# Shaping a nanobody against a tRNA-modifying enzyme

The target was a tRNA-uridine aminocarboxypropyltransferase from Alteromonadaceae, or possibly one domain of it.

Target sequence: MRQQCSTCHYPVKTCICHAVQPVSNLTEVIVLQHPKESLHAKNTVRLLQLALTKISTYVGKSADDFSPLRHKLSTDPKPTAVFYPSPDSSAISAVTSRDTTRITRVIFIDSSWKQAFGIWQNNPWLNQFTFYQLPAETTGQYHIRQSKLQHSLSTLEAVAYGLYYVEQLDPKPLVDLLCAFTQRWQTYIPVR

Starting nanobody: QVQLQESGGGLVQAGGSLKLSCTASGLDFDDYNMGWFRQIARKKREFVASIQGPFGRTNYLDSVKGRFIISRDDAKNTLYLQMNSLKPEDTAVYYCAAGNSLWFLTRESAYDYWGQGTQVTVSS

Modelled complex:
Amino acid sequence: MRQQCSTCHYPVKTCICHAVQPVSNLTEVIVLQHPKESLHAKNTVRLLQLALTKISTYVGKSADDFSPLRHKLSTDPKPTAVFYPSPDSSAISAVTSRDTTRITRVIFIDSSWKQAFGIWQNNPWLNQFTFYQLPAETTGQYHIRQSKLQHSLSTLEAVAYGLYYVEQLDPKPLVDLLCAFTQRWQTYIPVR
Amino acid sequence: QVQLQESGGGLVQAGGSLKLSCTASGLDFDDYNMGWFRQIARKKREFVASIQGPFGRTNYLDSVKGRFIISRDDAKNTLYLQMNSLKPEDTAVYYCAAGNSLWFLTRESAYDYWGQGTQVTVSS
């Protein structure tokens, strides 16, 4: 039986509570999480939930699965953007800071490419919002160490840089948390 | 079980061309982003080129842009790197990589599976 930390819900051997630096984000973060990812012990969306003050996660694939979210969005309309690297997505780095501060809610997808493509295709209600993509490479001093963890690591980093572009939030606390998490997993699971 | 197998490396004179191939098995190829990385002797492995699975968007290391062309043939589960106008500084072991991350495809952390590498040597 694998023991879990009662606070962070990661295995006790990879408990990360010591590395969490709370982040007071102004922009509401919504994560659409594929059901396969919600069951993964190495799921980094949980790190976001521990660190960010304004975050909600909805598990699903179809528009019907997201009915509670769709109701929330319709009854509490706010300027909302979707981060997904589609052909029609605008570069967030090309948007002026005045225009980005008008965005008060952001939606990310936590999944593999195939899963995210399916979510994108099956949820046309997302198309009412402006789509953005992040730069292919993050600039500056922040680096992610190589890891054998799955694509969910990039969701945390994408949220960190999404908030950087939208509200100029320092990505360092989240990036440092991700680095600490990957080092814990490398120690717990032998690196190849 | 996922396997990536590079081929097409070798010795070439400066100014010459080579075409690398990487055959993939054990994965749903069109669901994966593919990348080429290289390791110059005694240096960190560096990004060379990437190509998205779903939408085919490409990225290149600045020093190879215009000289190297990444492409994929999903029917053959094969990734390619056409390397033109080769320079001695392109000498390296070239690695094929596969991952299904949505973001930051220039980083090694975006890729879960790696080949064994193929040597490219460019003589002056």

Residues are numbered sequentially along each chain, not by an antibody scheme. The target site joined a helix bearing W113, K114 and F117, a loop from Y84 to P87, and a patch where L134 and A158 lay near acidic E157. All structures and binding outcomes here were computed, not measured. Each step was compared with the parent, the best design up to that point.

## Step 1: W103→L and F104→G

Introducing W103→L and F104→G in CDR3 gave essentially no shift in predicted binding, and the parent stayed. The pose moved: L103 gave up tryptophan's contacts with target F83, Y84 and P85 and lay against L134, T138, E157 and A158, much of the surface F104 had covered. G104 formed a backbone hydrogen bond with target T138. This rearrangement probably compensated for the missing rings.

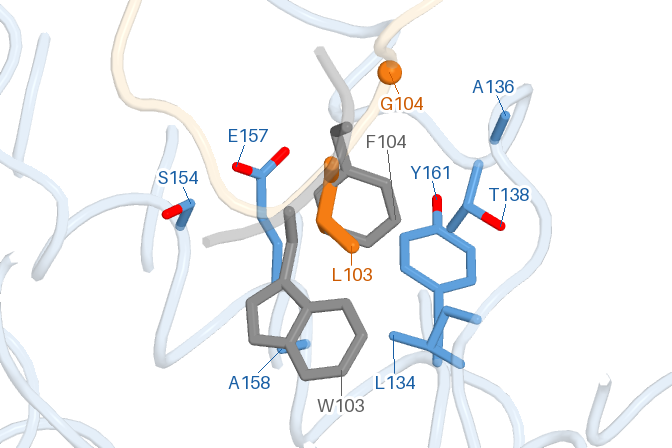
W103→L and F104→G near target L134, T138, E157 and A158, with old side chains gray, new ones orange and target residues blue. Dashes in these pictures mark polar contacts in a single prediction; some don't hold up in repeat predictions, and the text doesn't count them.

## Step 2: L102→I

Once L102→I was made in CDR3, the binder was predicted to hold the target as before. Isoleucine kept leucine's contacts with target W113 and A116 and added Y84. These similarly sized hydrophobic side chains seemed interchangeable here, and the parent was retained.

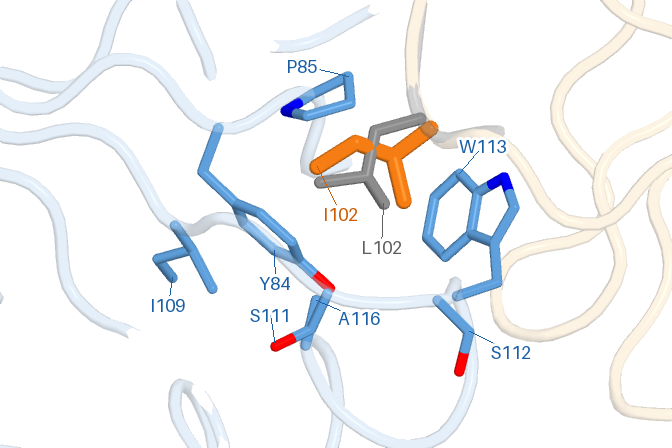
L102→I beside target Y84, W113 and A116.

## Step 3: P54→V

P54→V in the binder's CDR2 was expected to raise affinity, and it was carried forward. Proline had rested on target W113, whereas valine met F117; binder L102 also gained contact with target S112. Valine may have fitted this aromatic surface better, or removing proline's ring may have let the loop adjust.

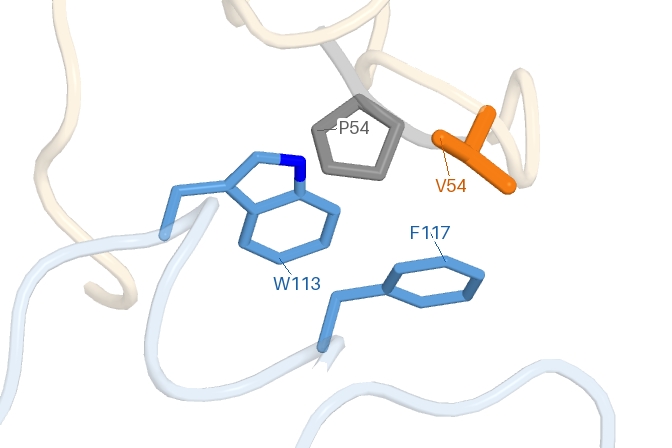
P54→V beside target W113 and F117.

## Step 4: F55→Y

F55→Y in CDR2 left the nanobody a weaker predicted binder and was dropped. Tyrosine hydrogen-bonded to target Y84 but lacked phenylalanine's contacts with P85 and W120. Binder R57 also lost its bond to the target S86 backbone. Accommodating a hydroxyl among these rings apparently cost more than the new bond repaid.

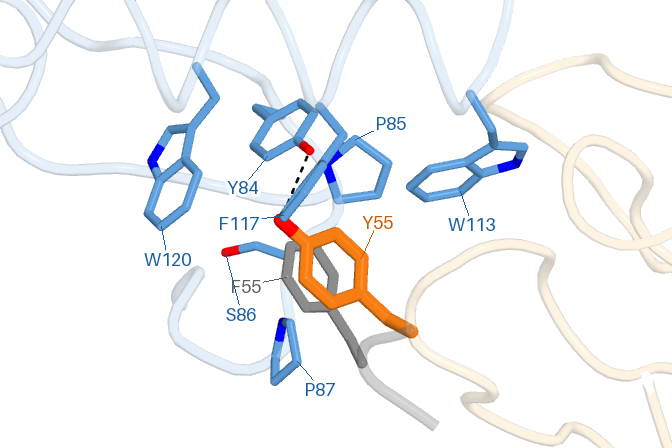
F55→Y among target Y84, P85, W113, F117 and W120.

## Step 5: G53→L and S109→G

Introducing G53→L in CDR2 and S109→G in CDR3 produced no clear change in modelled binding, so neither was kept. Leucine settled against target W113, which glycine had only grazed. Binder position 109 remained peripheral, brushing target Q146 and now Q150. In this pairing, extra contact with W113 brought no net benefit.

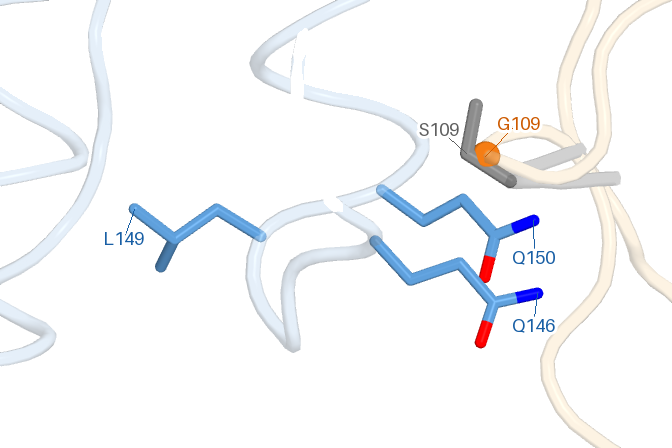
S109→G near target Q146, L149 and Q150.

## Step 6: R107→P

Once CDR3 carried R107→P, the binder was predicted to bind far more loosely, and the parent stood. Arginine had formed a salt bridge with target E157, while proline merely skimmed A136 and T139. Binder N100 also lost its backbone bond to target W113. Both the missing charge and proline's constraint on the loop probably contributed.

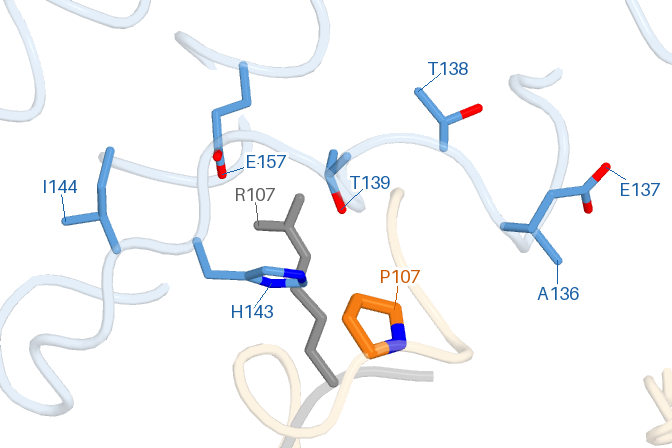
R107→P near target A136, T139 and E157.

## Step 7: F104→N and R107→H

F104→N and R107→H in CDR3 were expected to lower affinity sharply and were discarded. In the parent, F104 covered target L134, S154, E157 and A158, and R107 paired with E157. The variant could not be placed reliably, so its contacts were unknown. Losing a hydrophobic ring and a dependable positive charge was a plausible cause, though their effects could not be separated.

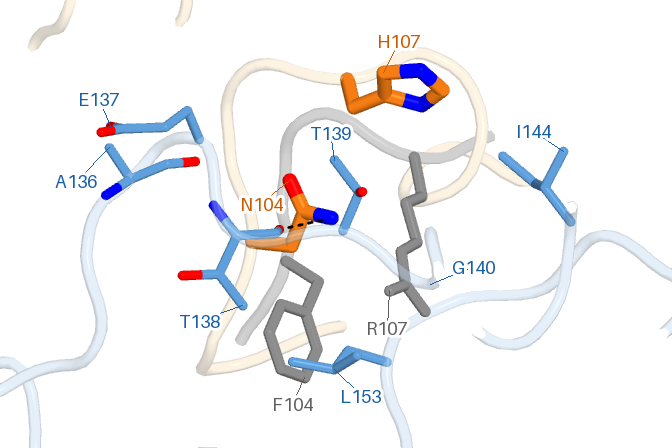
F104→N and R107→H with target A136, T138, I144 and L153.

## Step 8: N33→R and G53→R

N33→R in CDR1 and G53→R in CDR2 left a weaker predicted binder, which was set aside. R33 still lay against target W113, but R53 found no lasting partner where glycine had brushed that ring. Binder Q52 and F55 both lost their packing against W113. One or both long, charged side chains may have disturbed the loops around it.

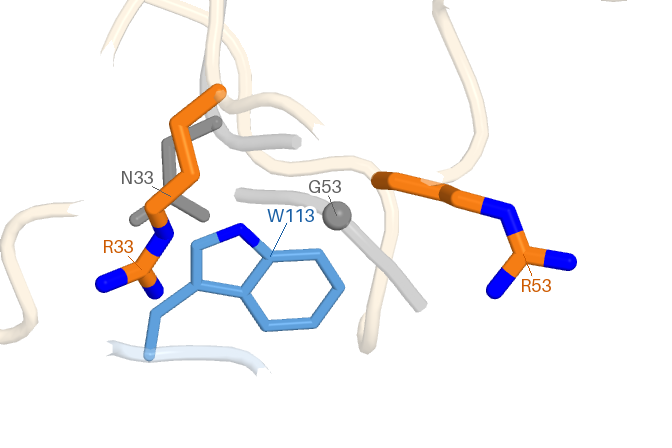
N33→R and G53→R around target W113.

## Step 9: L102→V

Introducing L102→V in CDR3 brought no appreciable shift in computed binding, and leucine stayed. Leucine had contacted target Y84, S112, W113 and A116; the shorter valine met P85 and W113. Together with the isoleucine result, this suggested a position tolerant of different aliphatic shapes.

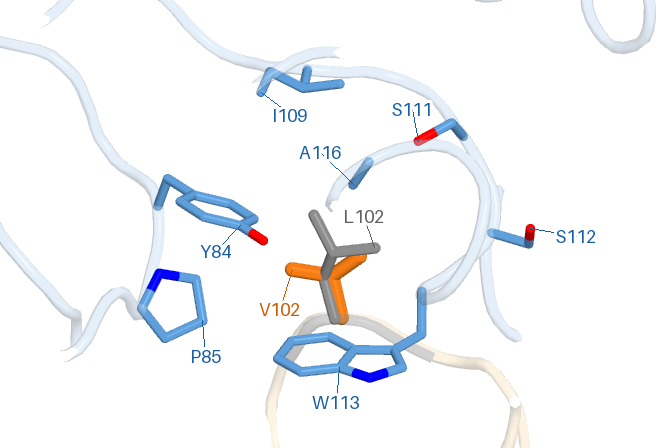
L102→V near target Y84, P85, W113 and A116.

## Step 10: N100→D

Once N100→D was placed in CDR3, the binder was predicted to bind more tightly and became the parent. Aspartate preserved asparagine's packing against target S112 and its backbone bond to W113. Elsewhere, the backbone of binder G53 gained a hydrogen bond to target W113. The unchanged local contacts did not explain the gain, which may have come from the added charge or better seating of CDR2.

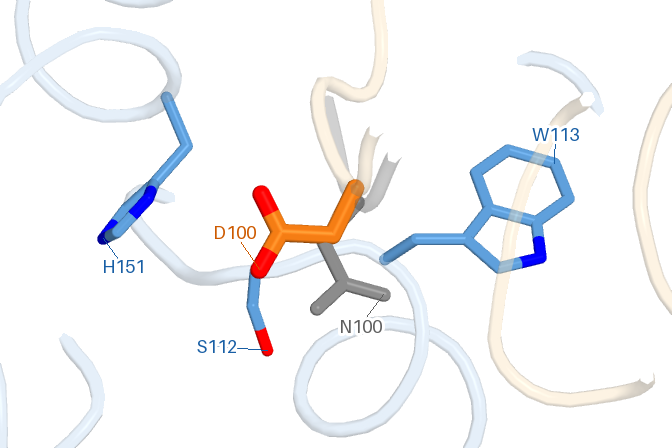
N100→D beside target S112, W113 and H151.

## Step 11: S101→K

S101→K in CDR3 was expected to leave affinity intact and was not taken up. Serine had lightly touched target W113, Q150, H151 and S154, whereas lysine leaned on H151. There seemed to be room for a longer side chain, but its charge found no salt-bridge partner.

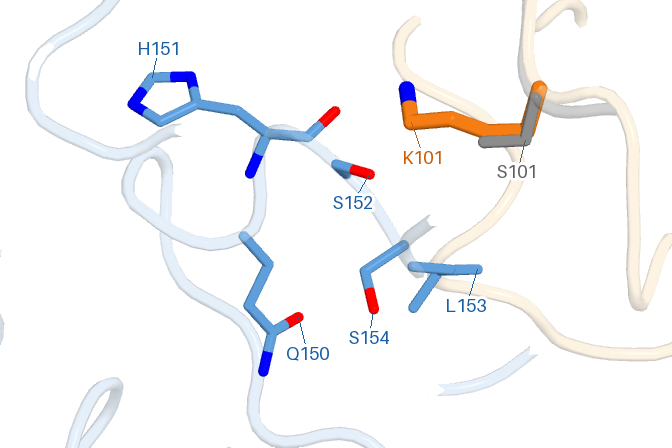
S101→K near target Q150, H151 and S154.

## Step 12: F104→T

F104→T in CDR3 left the nanobody a much weaker predicted binder and was rejected. Phenylalanine had spanned target L134, T138, E157 and A158, while threonine made no sustained contact. It was probably too small to cover this patch. Glycine had been tolerated here in step 1, but there the pose shifted and binder L103 took over the same surface.

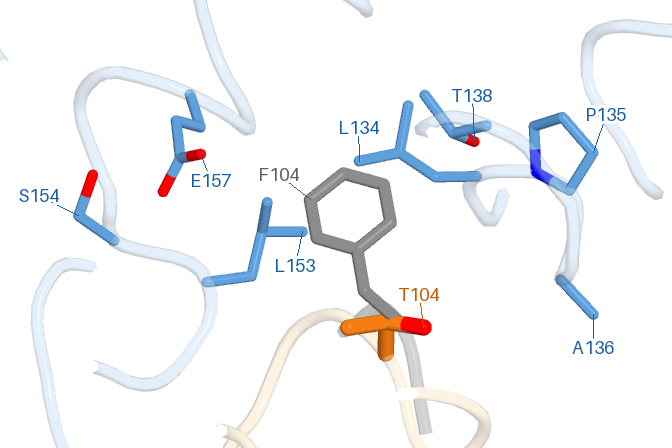
F104→T near target L134, T138 and E157.

## Step 13: R57→L

Introducing R57→L in CDR2 yielded about the same predicted binding, so arginine remained. Its hydrogen bonds to target Q133 and the backbone of S86 and P87 gave way to leucine packing against S86 and P87. The two ways of meeting this loop appeared roughly equivalent.

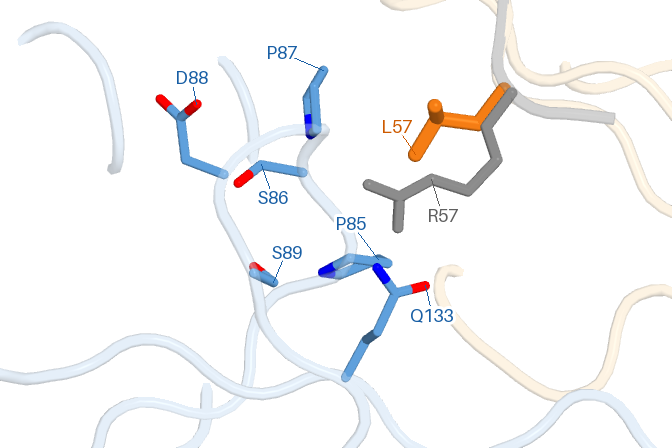
R57→L beside target S86, P87 and Q133.

## Step 14: N33→L

Once CDR1 carried N33→L, the binder was predicted to hold the target far more loosely, and the replacement was dropped. Asparagine had rested against target W113, but leucine kept no stable contact. W113 also lost its hydrogen bond with binder G53 and its packing with F55. As step 8 had hinted, a compact polar residue here may have helped organize the loops around that tryptophan.

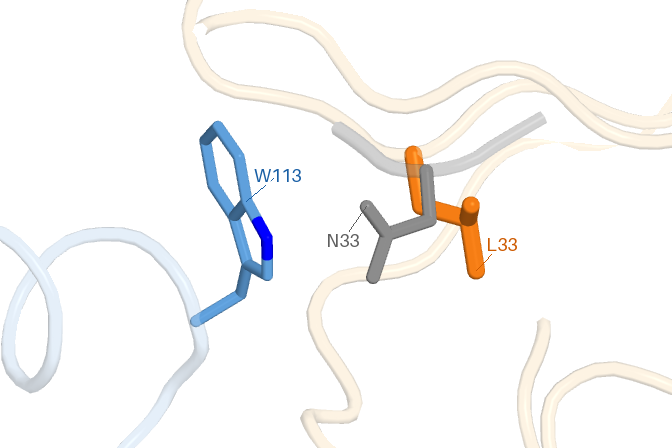
N33→L beside target W113.

## Step 15: V54→Y and D112→S

V54→Y in CDR2 and D112→S in CDR3 were together expected to raise affinity, and both were kept. Valine had contacted target F117, while tyrosine spread across W113, K114 and F117. Binder N33 gained a hydrogen bond to target W113, and binder S101 settled against H151. Binder position 112 had no persistent target contact before or after. The broader aromatic surface offered a plausible explanation, but neither replacement was tested alone.

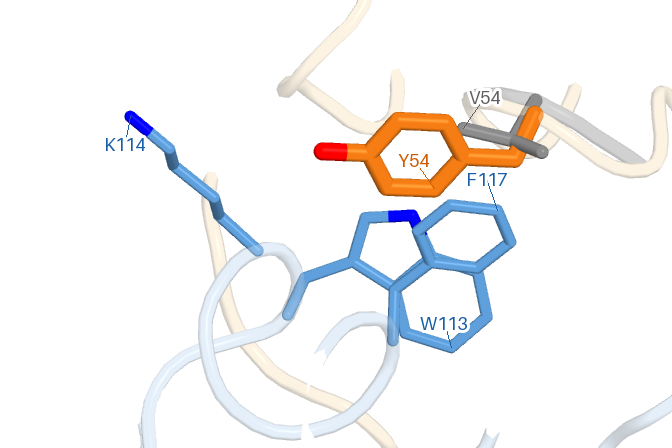
V54→Y beside target W113, K114 and F117.

## The resulting design

The best design came from step 15. It differed from the start by P54→Y, N100→D and D112→S, and was predicted to bind far better, with a confidently modelled interface.

Final sequence: QVQLQESGGGLVQAGGSLKLSCTASGLDFDDYNMGWFRQIARKKREFVASIQGYFGRTNYLDSVKGRFIISRDDAKNTLYLQMNSLKPEDTAVYYCAAGDSLWFLTRESAYSYWGQGTQVTVSS

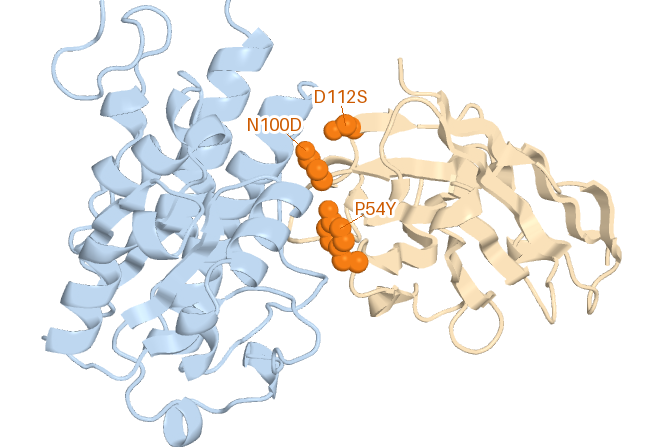
The final complex, with the target pale blue, the binder pale orange and side chains that differ from the start as orange spheres.

## What this target wants from a binder

The predictions favored a close enclosure of target W113 by all three binder loops. This included compact, polar N33, an aliphatic residue at 102, and backbone hydrogen bonds from positions 53 and 100, with aspartate preferred to asparagine at 100. Near target F117, binder position 54 did better with valine than proline, and better again with tyrosine alongside D112→S. Position 55 favored phenylalanine over tyrosine.

Across the site, the predictions favored hydrophobic cover for target L134 and A158, supplied by binder W103 and F104 or, in a shifted pose, by L103. They also favored positively charged R107 opposite target E157. Binder positions 57 and 101 tolerated the alternatives tried.

The changes to avoid, by these predictions, were leucine at 33, paired arginines at 33 and 53, a hydroxyl on the ring at 55, a small polar residue at 104 without substitute packing, and loss of the salt bridge at 107.